The nanobody in this run covers a patch of strands and loops, with an acidic rim, on a DUF402 domain-containing protein from Actinomycetota. Structures and outcomes alike are computed, not measured, and reflect how a prediction rates each variant's interface.

Target sequence: MFPLGEDDHGLWLGAPDGTAVTRGTETPIRSPAFALLIPRSGWWTSVWNEATSDGTGFSFEVYADVCTPPERKGDVVDAIDLDLDVARHRDGSTILLDEDEFEDHRRAYAYPPRVVDQARAAAAELFGRVEDRLEPFGSTGERWLTRAVALG

Starting nanobody: QVQLVESGGGSVQPGGSLRLSCVVSGYTSRIVATGWFRQVPGKGLEWVSGIEVHTGTAYYADSVKGRFTISQDNAKNTVYLQMNSLKPEDTAMYYCAAGRARPGGIVEFDYWGKGTQVTVSS

This is the structural model for those sequences.
């Protein structure tokens, strides 16, 4: 991933179209271009994905992952994935994903109650912002995605 | 565990039709797409068609647009591929697959059936 820049929302990273994805012995599937936001604060990161032109890859136009607050250490960003995800399909509909996985991991790993509460609160807030196209989920992320597309 | 079982393959003359079925068991909220891939002997795996589980939005490879229709019946956990106007180049092993979203929202097709053979010949 390449740094694209920074704005009031946070640090923007990107990758151009053509990242190979391999599954066992199958022909690799090319990943579309994407932009990633590392927000200044909050329990999430979000990706904006370019639509594929060859029809081989499904991608959500927006995909926000609930995680522990990202920590920047030079060129490294650390966060722990907390399973819950908020995604927007290309038709504009917004869904919450992986609630069943979150519940399984919560029990299996005995998540602290504060972490459970923060993850659920982050997912609920993200859902509203993504669904209502509140920035950066309106036009800002798509503008940064255009820069990522230009890298290829 | 997620399991996929295909059926409906067979032999047909050019211009004929077949309908493939795929019964999916062990669904979780992580499964966001299902679809069909095919493999001609000596060639790589080719994506044919896919459908978003939650919206029903369908996608097709250019080589099959207008001839193939993907659909789903979520009450029966079944995905269908209606194949019309079949050509000899459609001859392949057809695999049903199910995909989950990775962090970042790219769908990986991690779950596969054993495949069903489609043969189009005189």
């Amino acid at each position: 991933m390449f740094p694209l820049g920074e704005d009031d929302h946070g640090l923007w990273l990107g990758a151009p179209d053509g990242t190979a994805v391999t599954r066992g012995t199958e022909t690799p599937i090319r990943s579309p271009a994407f932009a990633l936001l590392i927000p200044r604060s909050g329990w999430w990161t979000s990706v904006w994905n370019e639509a594929t032109s060859d029809g081989t890859g499904f991608s959500f136009e927006v995909y926000a992952d609930v995680c522990t607050p990202p920590e920047r250490k030079g060129d490294v960003v650390d966060a722990i994935d907390l399973d819950l995800d908020v995604a927007r399909h290309r038709d504009g509909s917004t869904i919450l994903l992986d609630e069943d996985e979150f519940e399984d991991h919560r029990r299996a790993y005995a998540y602290p109650p504060r972490v459970v509460d923060q993850a659920r609160a982050a997912a609920a807030e993200l859902f509203g912002r993504v669904e209502d196209r509140l920035e950066p989920f309106g036009s800002t992320g798509e503008r940064w995605l255009t820069r990522a597309v230009a890298l290829g | 565990q997620v399991q996929l079982v295909e059926s409906g393959g067979g032999s047909v003359q050019p211009g004929g039709s077949l309908r493939l079925s795929c019964v999916v068991s062990g669904y979780t909220s992580r499964i966001v797409a299902t679809g069909w891939f095919r493999q001609v002997p000596g060639k790589g795996l080719e994506w044919v068609s896919g459908i978003e589980v939650h919206t029903g939005t369908a996608y097709y490879a250019d080589s099959v647009k207008g001839r193939f229709t993907i659909s789903q019946d979520n009450a029966k956990n079944t995905v269908y591929l209606q194949m019309n106007s079949l050509k000899p180049e459609d001859t392949a092993m057809y695999y049903c697959a199910a995909g989950r979203a990775r962090p970042g929202g790219i769908v990986e097709f991690d779950y596969w059936g054993k495949g069903t053979q489609v043969t189009v010949s005189s």

Numbering is sequential along each chain, not by an antibody scheme. Residues belong to the binder unless marked as the target's, and the parent sequence is the best design so far.

Q: In CDR1, S29 hydrogen-bonds to target D98 and D100, while R30 forms a salt bridge with target E101. What does S29K+R30S do?

A: Predicted affinity is essentially unchanged, and the parent stays. Both new residues only graze the acidic rim, so the original bonds seem dispensable.

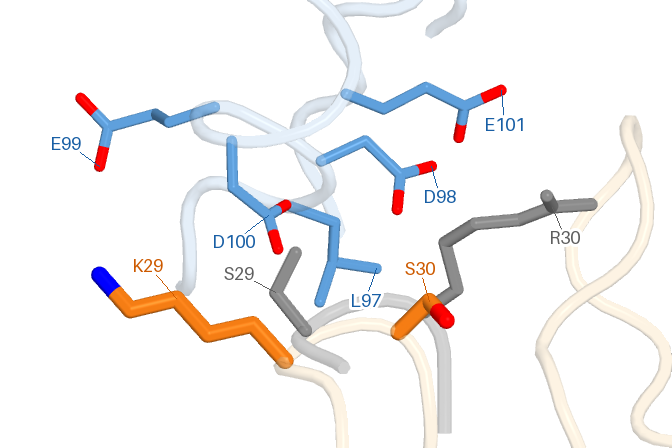
S29K+R30S near target D98, D100 and E101, with old side chains gray, new ones orange and target residues blue. Only one of the repeated predictions is pictured each time, with dashes for its possible hydrogen bonds; some don't hold up in repeat predictions, and the text doesn't count them.

Q: R30 also touches target D98, and I106 in CDR3 rests against target P32. How does R30Y+I106H fare?

A: It comes out level in the prediction and is not kept. H106 adds a hydrogen bond to target S31, perhaps offset by the loss of the salt bridge and of G104's bond to target D65.

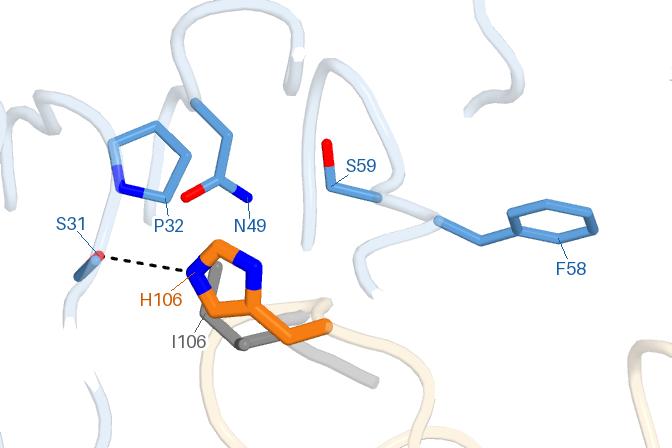
I106H beside target S31 and P32.

Q: A33 in CDR1 and F109 in CDR3 both contact target F58. What follows from A33L+F109Y?

A: The pair is expected to enhance affinity and becomes the parent. L33 keeps the contact, Y109 shifts to target T56, and V32 now reaches target F58 too. Fuller nonpolar packing around that ring may explain the gain.

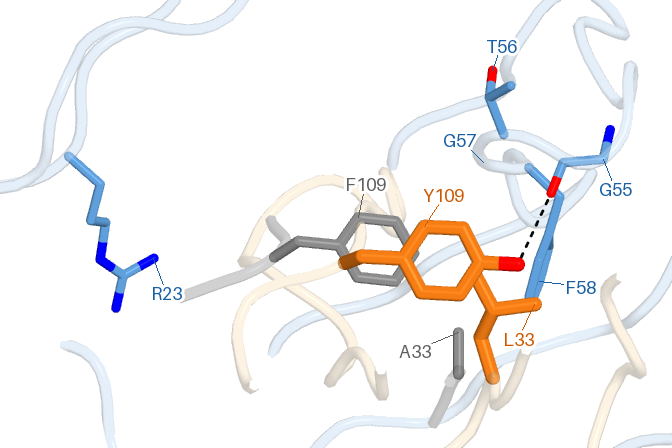
A33L+F109Y around target T56 and F58.

Q: G105 and V107 make backbone hydrogen bonds with target F60 and F58 respectively, and V107 touches both residues. What about G105A+V107S?

A: This variant comes out behind in the prediction. A105 meets target P32 and S107 makes only glancing contacts. Both backbone bonds vanish, which probably loosens CDR3.

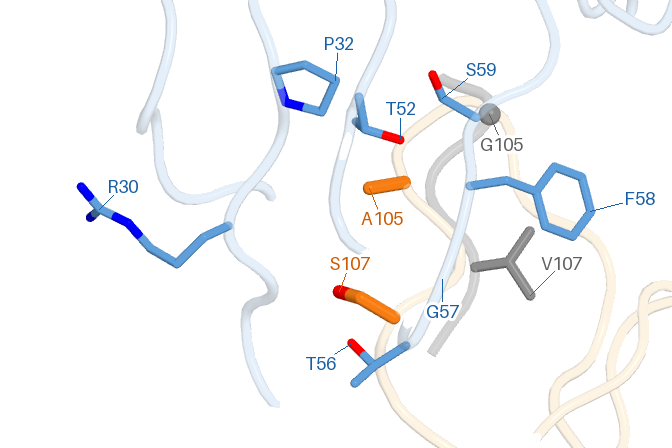
G105A+V107S near target P32 and F58, with the old binder laid onto the new pose.

Q: L33 lies against target F58, and G105 bonds to the backbone of target F60. What is predicted for L33R+G105D?

A: Expected affinity drops sharply. No reliable binding arrangement emerges, but charges are plausibly costly beside these aromatic residues.

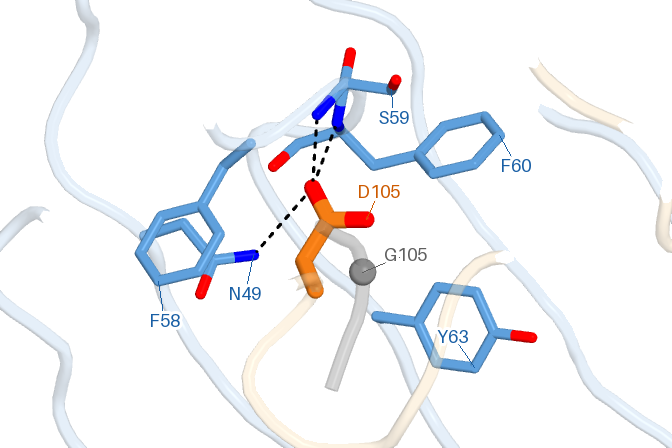
G105D near target F58 and F60.

Q: In CDR3, P103 contacts target R23, and E108 brushes target I29 and T56. How does P103R+E108P compare?

A: It comes out ahead in the prediction and is carried forward. P108 settles against target I29, while R103 loosely approaches target D65 and D81. Both substitutions make the loop less negative, which may suit this acidic target.

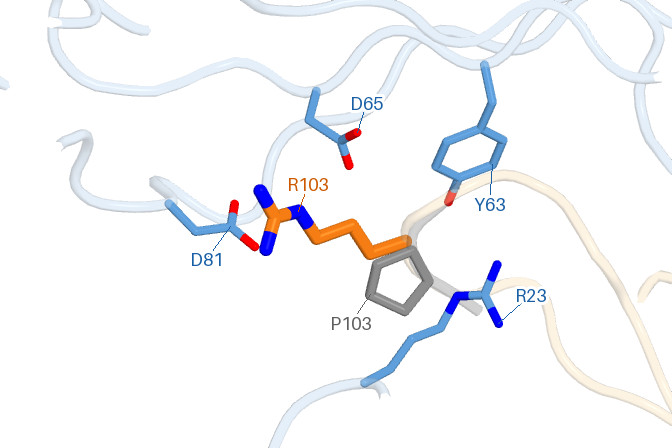
P103R among target R23, Y63, D65 and D81.

Q: Y59 in CDR2 now has no consistent contact, whereas Y109 lies along target T56 and G57. What does Y59G+Y109E do?

A: The prediction puts it far behind, with no dependable placement on the target. Losing the rings may remove support, and glutamate could be repelled by nearby target D54.

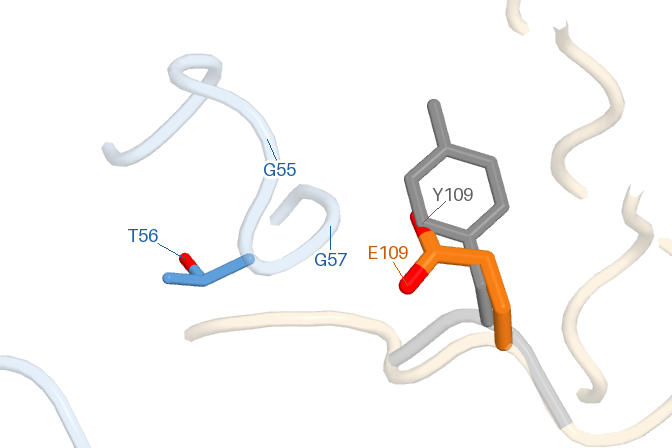
Y109E by target G55, T56 and G57, with the variant laid onto the earlier design's pose.

Q: T55 in CDR2 touches target H89 and D91, and I106 touches target I29 and P32. What comes of T55A+I106L?

A: Affinity is expected to rise, and this becomes the parent. A55 keeps target H89, L106 adds target S31, and R103 gains a salt bridge with target D81. The interface may seat better overall, though neither substitution can be credited alone.

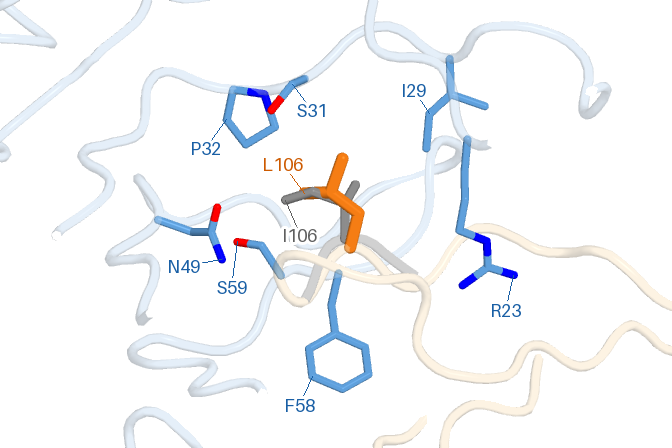
I106L beside target I29, S31 and P32.

Q: Y27 in CDR1 rests on target D100, and the backbone of G104 bonds to target N49. How does Y27D+G104Q fare?

A: It is expected to reduce affinity. Q104 adds hydrogen bonds and reaches target F34 and V47, but D27 loses contact and R103's salt bridge breaks. The added bulk may displace the loop.

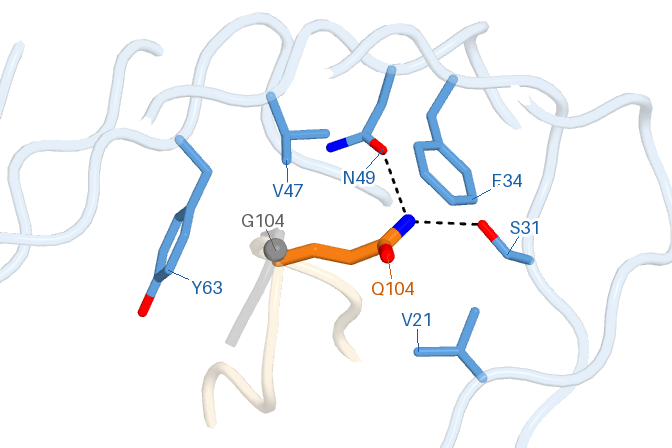
G104Q among target S31, F34, V47 and N49.

Q: A55 contacts target H89, while V107 bonds to target F58 and touches target F60. What about A55Q+V107T?

A: This pair falls far behind in the prediction. Q55 gains a hydrogen bond to target S93, and T107 keeps the backbone bond but loses target F60. A hydroxyl may suit this nonpolar spot poorly, consistent with the serine variant.

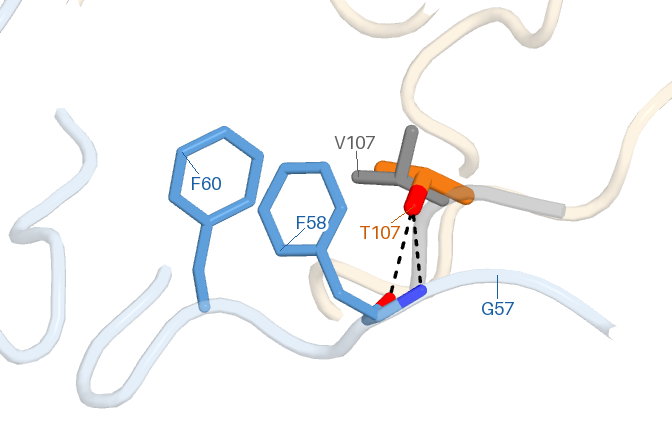
V107T beside target F58 and F60.

Q: Y59 now touches target S53, and Y109 covers target G55 and G57. What is predicted for Y59F+Y109I?

A: A large loss of affinity is expected. F59 loses its contact, although I109 gains a backbone bond with target T56. A flat ring may fit these glycines better than a branched side chain.

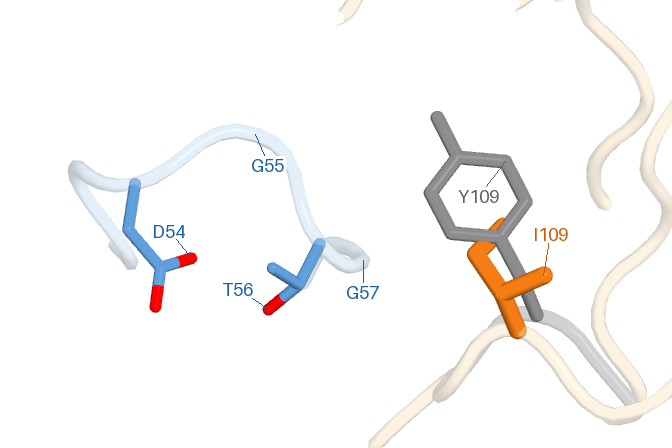
Y109I along target G55, T56 and G57.

Q: Y27 contacts target D100, and L106 contacts target I29, S31 and P32. What does Y27R+L106F do?

A: Predicted affinity holds steady, so the parent remains. R27 finds no lasting partner, while F106 also reaches target T52 and the loop from T56 to S59. Position 106 apparently tolerates bulk, but the wider contact brings no net gain.

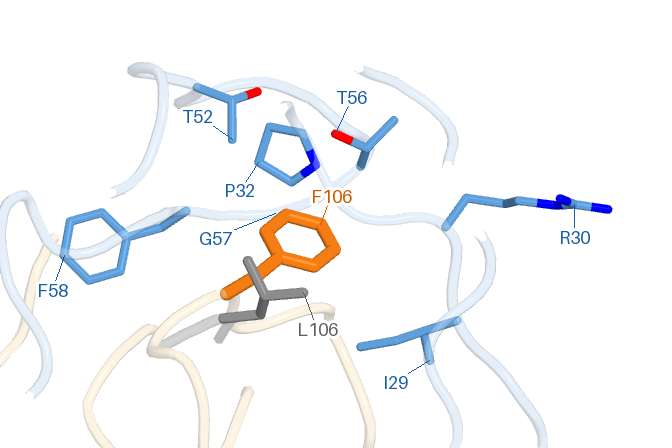
L106F among target I29, P32, T52 and F58.

Q: R102 forms a salt bridge with target E26 and touches target I29, while Y109 lies on the target's glycines. How does R102P+Y109K compare?

A: It trails far behind in the prediction, and the complex cannot be modelled with confidence. Proline cannot form that bridge and may distort CDR3, while lysine removes the ring.

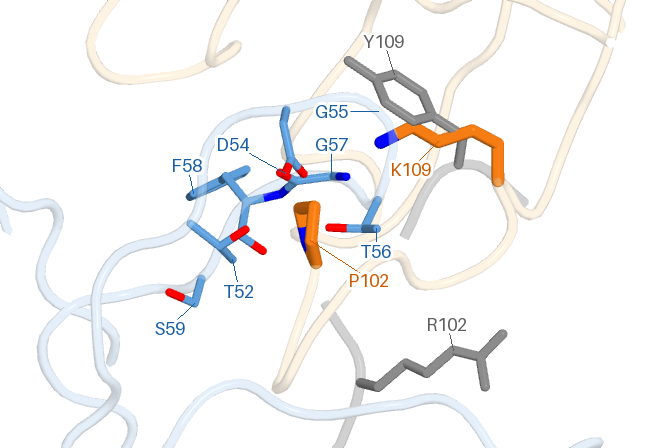
R102P+Y109K near target D54 through F58, with the variant laid onto the earlier design's pose.

Q: Y59 touches target S53, and R103 pairs with target D81. What follows from Y59K+R103Y?

A: The pair is expected to reduce affinity greatly. K59 has no stable contact, and Y103 only skims target R23 and D65. R30 also loses a salt bridge it had formed with target D98. Weaker charge pairing may contribute, though every variant replacing Y59 fares badly.

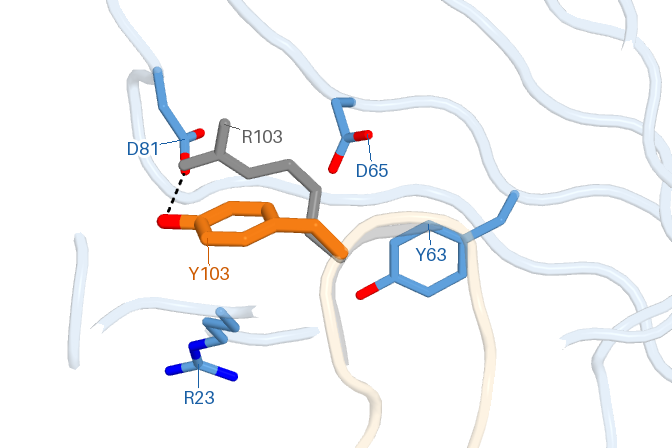
R103Y near target R23, D65 and D81.

Q: G104 bonds to target N49, and V107 sits against target F58 and F60. What about G104N+V107K?

A: The prediction places it far behind and yields no trustworthy complex. A charge against the target's rings is a likely cause, as is a side chain where the loop may need glycine's flexibility.

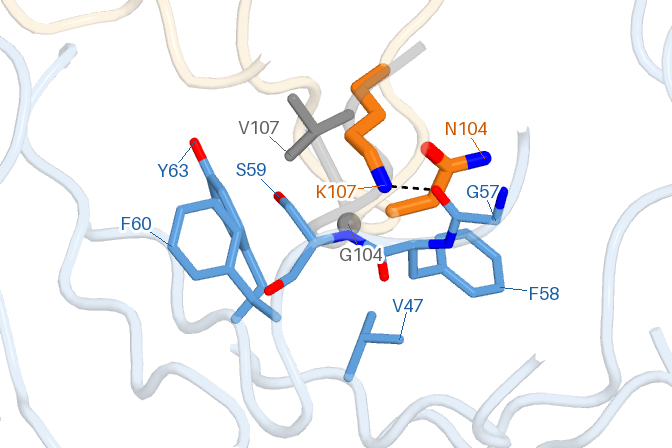
G104N+V107K near target V47, F58, F60 and Y63.

Q: Y27 meets target D100, and L33 meets target G57 and F58. How does Y27I+L33W fare?

A: Expected affinity falls. I27 loses contact, and W33 extends to target S53 while V32 loses target F58. Tryptophan may crowd its neighbours.

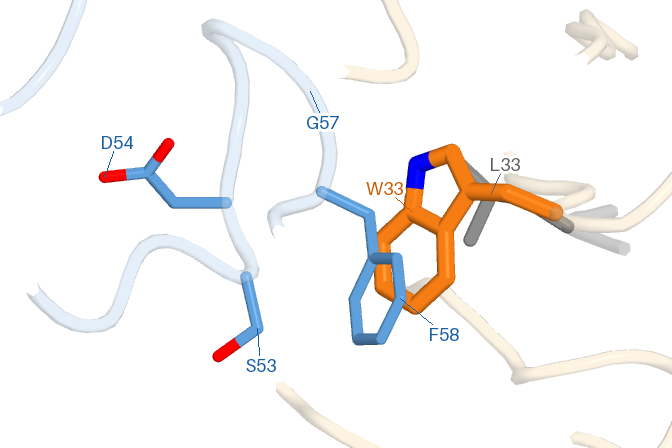
L33W beside target S53, G57 and F58.

Q: S29 now only grazes target D100, and G104 bonds to target N49. What does S29N+G104A do?

A: It comes out far behind in the prediction. N29 bonds to the backbone of target L96 and D98, while A104 touches target F34 but loses the bond to target N49. Since an earlier change at 29 was tolerated and every variant at 104 falls behind, losing glycine is the likelier cause.

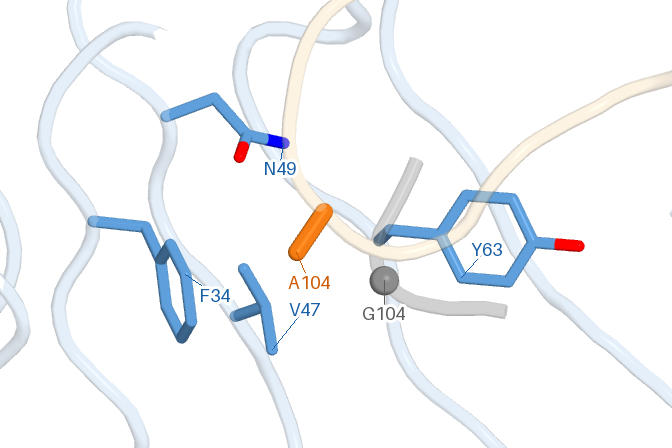
G104A among target F34, V47, N49 and Y63.

The best design overall carries A33L+T55A+P103R+I106L+E108P+F109Y. It comes out far ahead of the start in the prediction, with a confidently modelled interface.

Final nanobody: QVQLVESGGGSVQPGGSLRLSCVVSGYTSRIVLTGWFRQVPGKGLEWVSGIEVHAGTAYYADSVKGRFTISQDNAKNTVYLQMNSLKPEDTAMYYCAAGRARRGGLVPYDYWGKGTQVTVSS

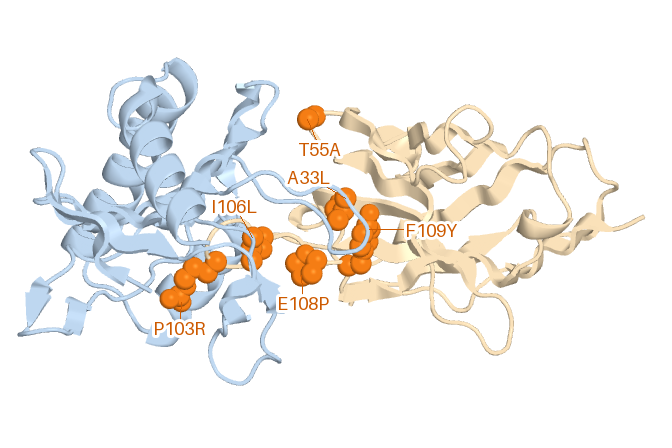
The final complex, with the target pale blue, the binder pale orange and side chains that differ from the start as orange spheres.

Because substitutions came in pairs, preferences at single positions are inferences. The predictions favor a nonpolar core around target F58 and F60, built from V32, a medium-sized leucine at 33 and valine at 107, with G105 and V107 supplying backbone bonds. They also favor glycine at 104, tyrosines at 59 and 109 along the target's glycine-rich loop, and a small residue at 55. Leucine at 106 and proline at 108 suit target I29, and arginines at 102 and 103 suit target E26 and D81.

The predictions disfavor charged or polar groups in the core, side chains at 104 and 105, and tryptophan at 33. Positions 30 and 106 appear more forgiving, and extra hydrogen bonds do not reliably raise predicted affinity.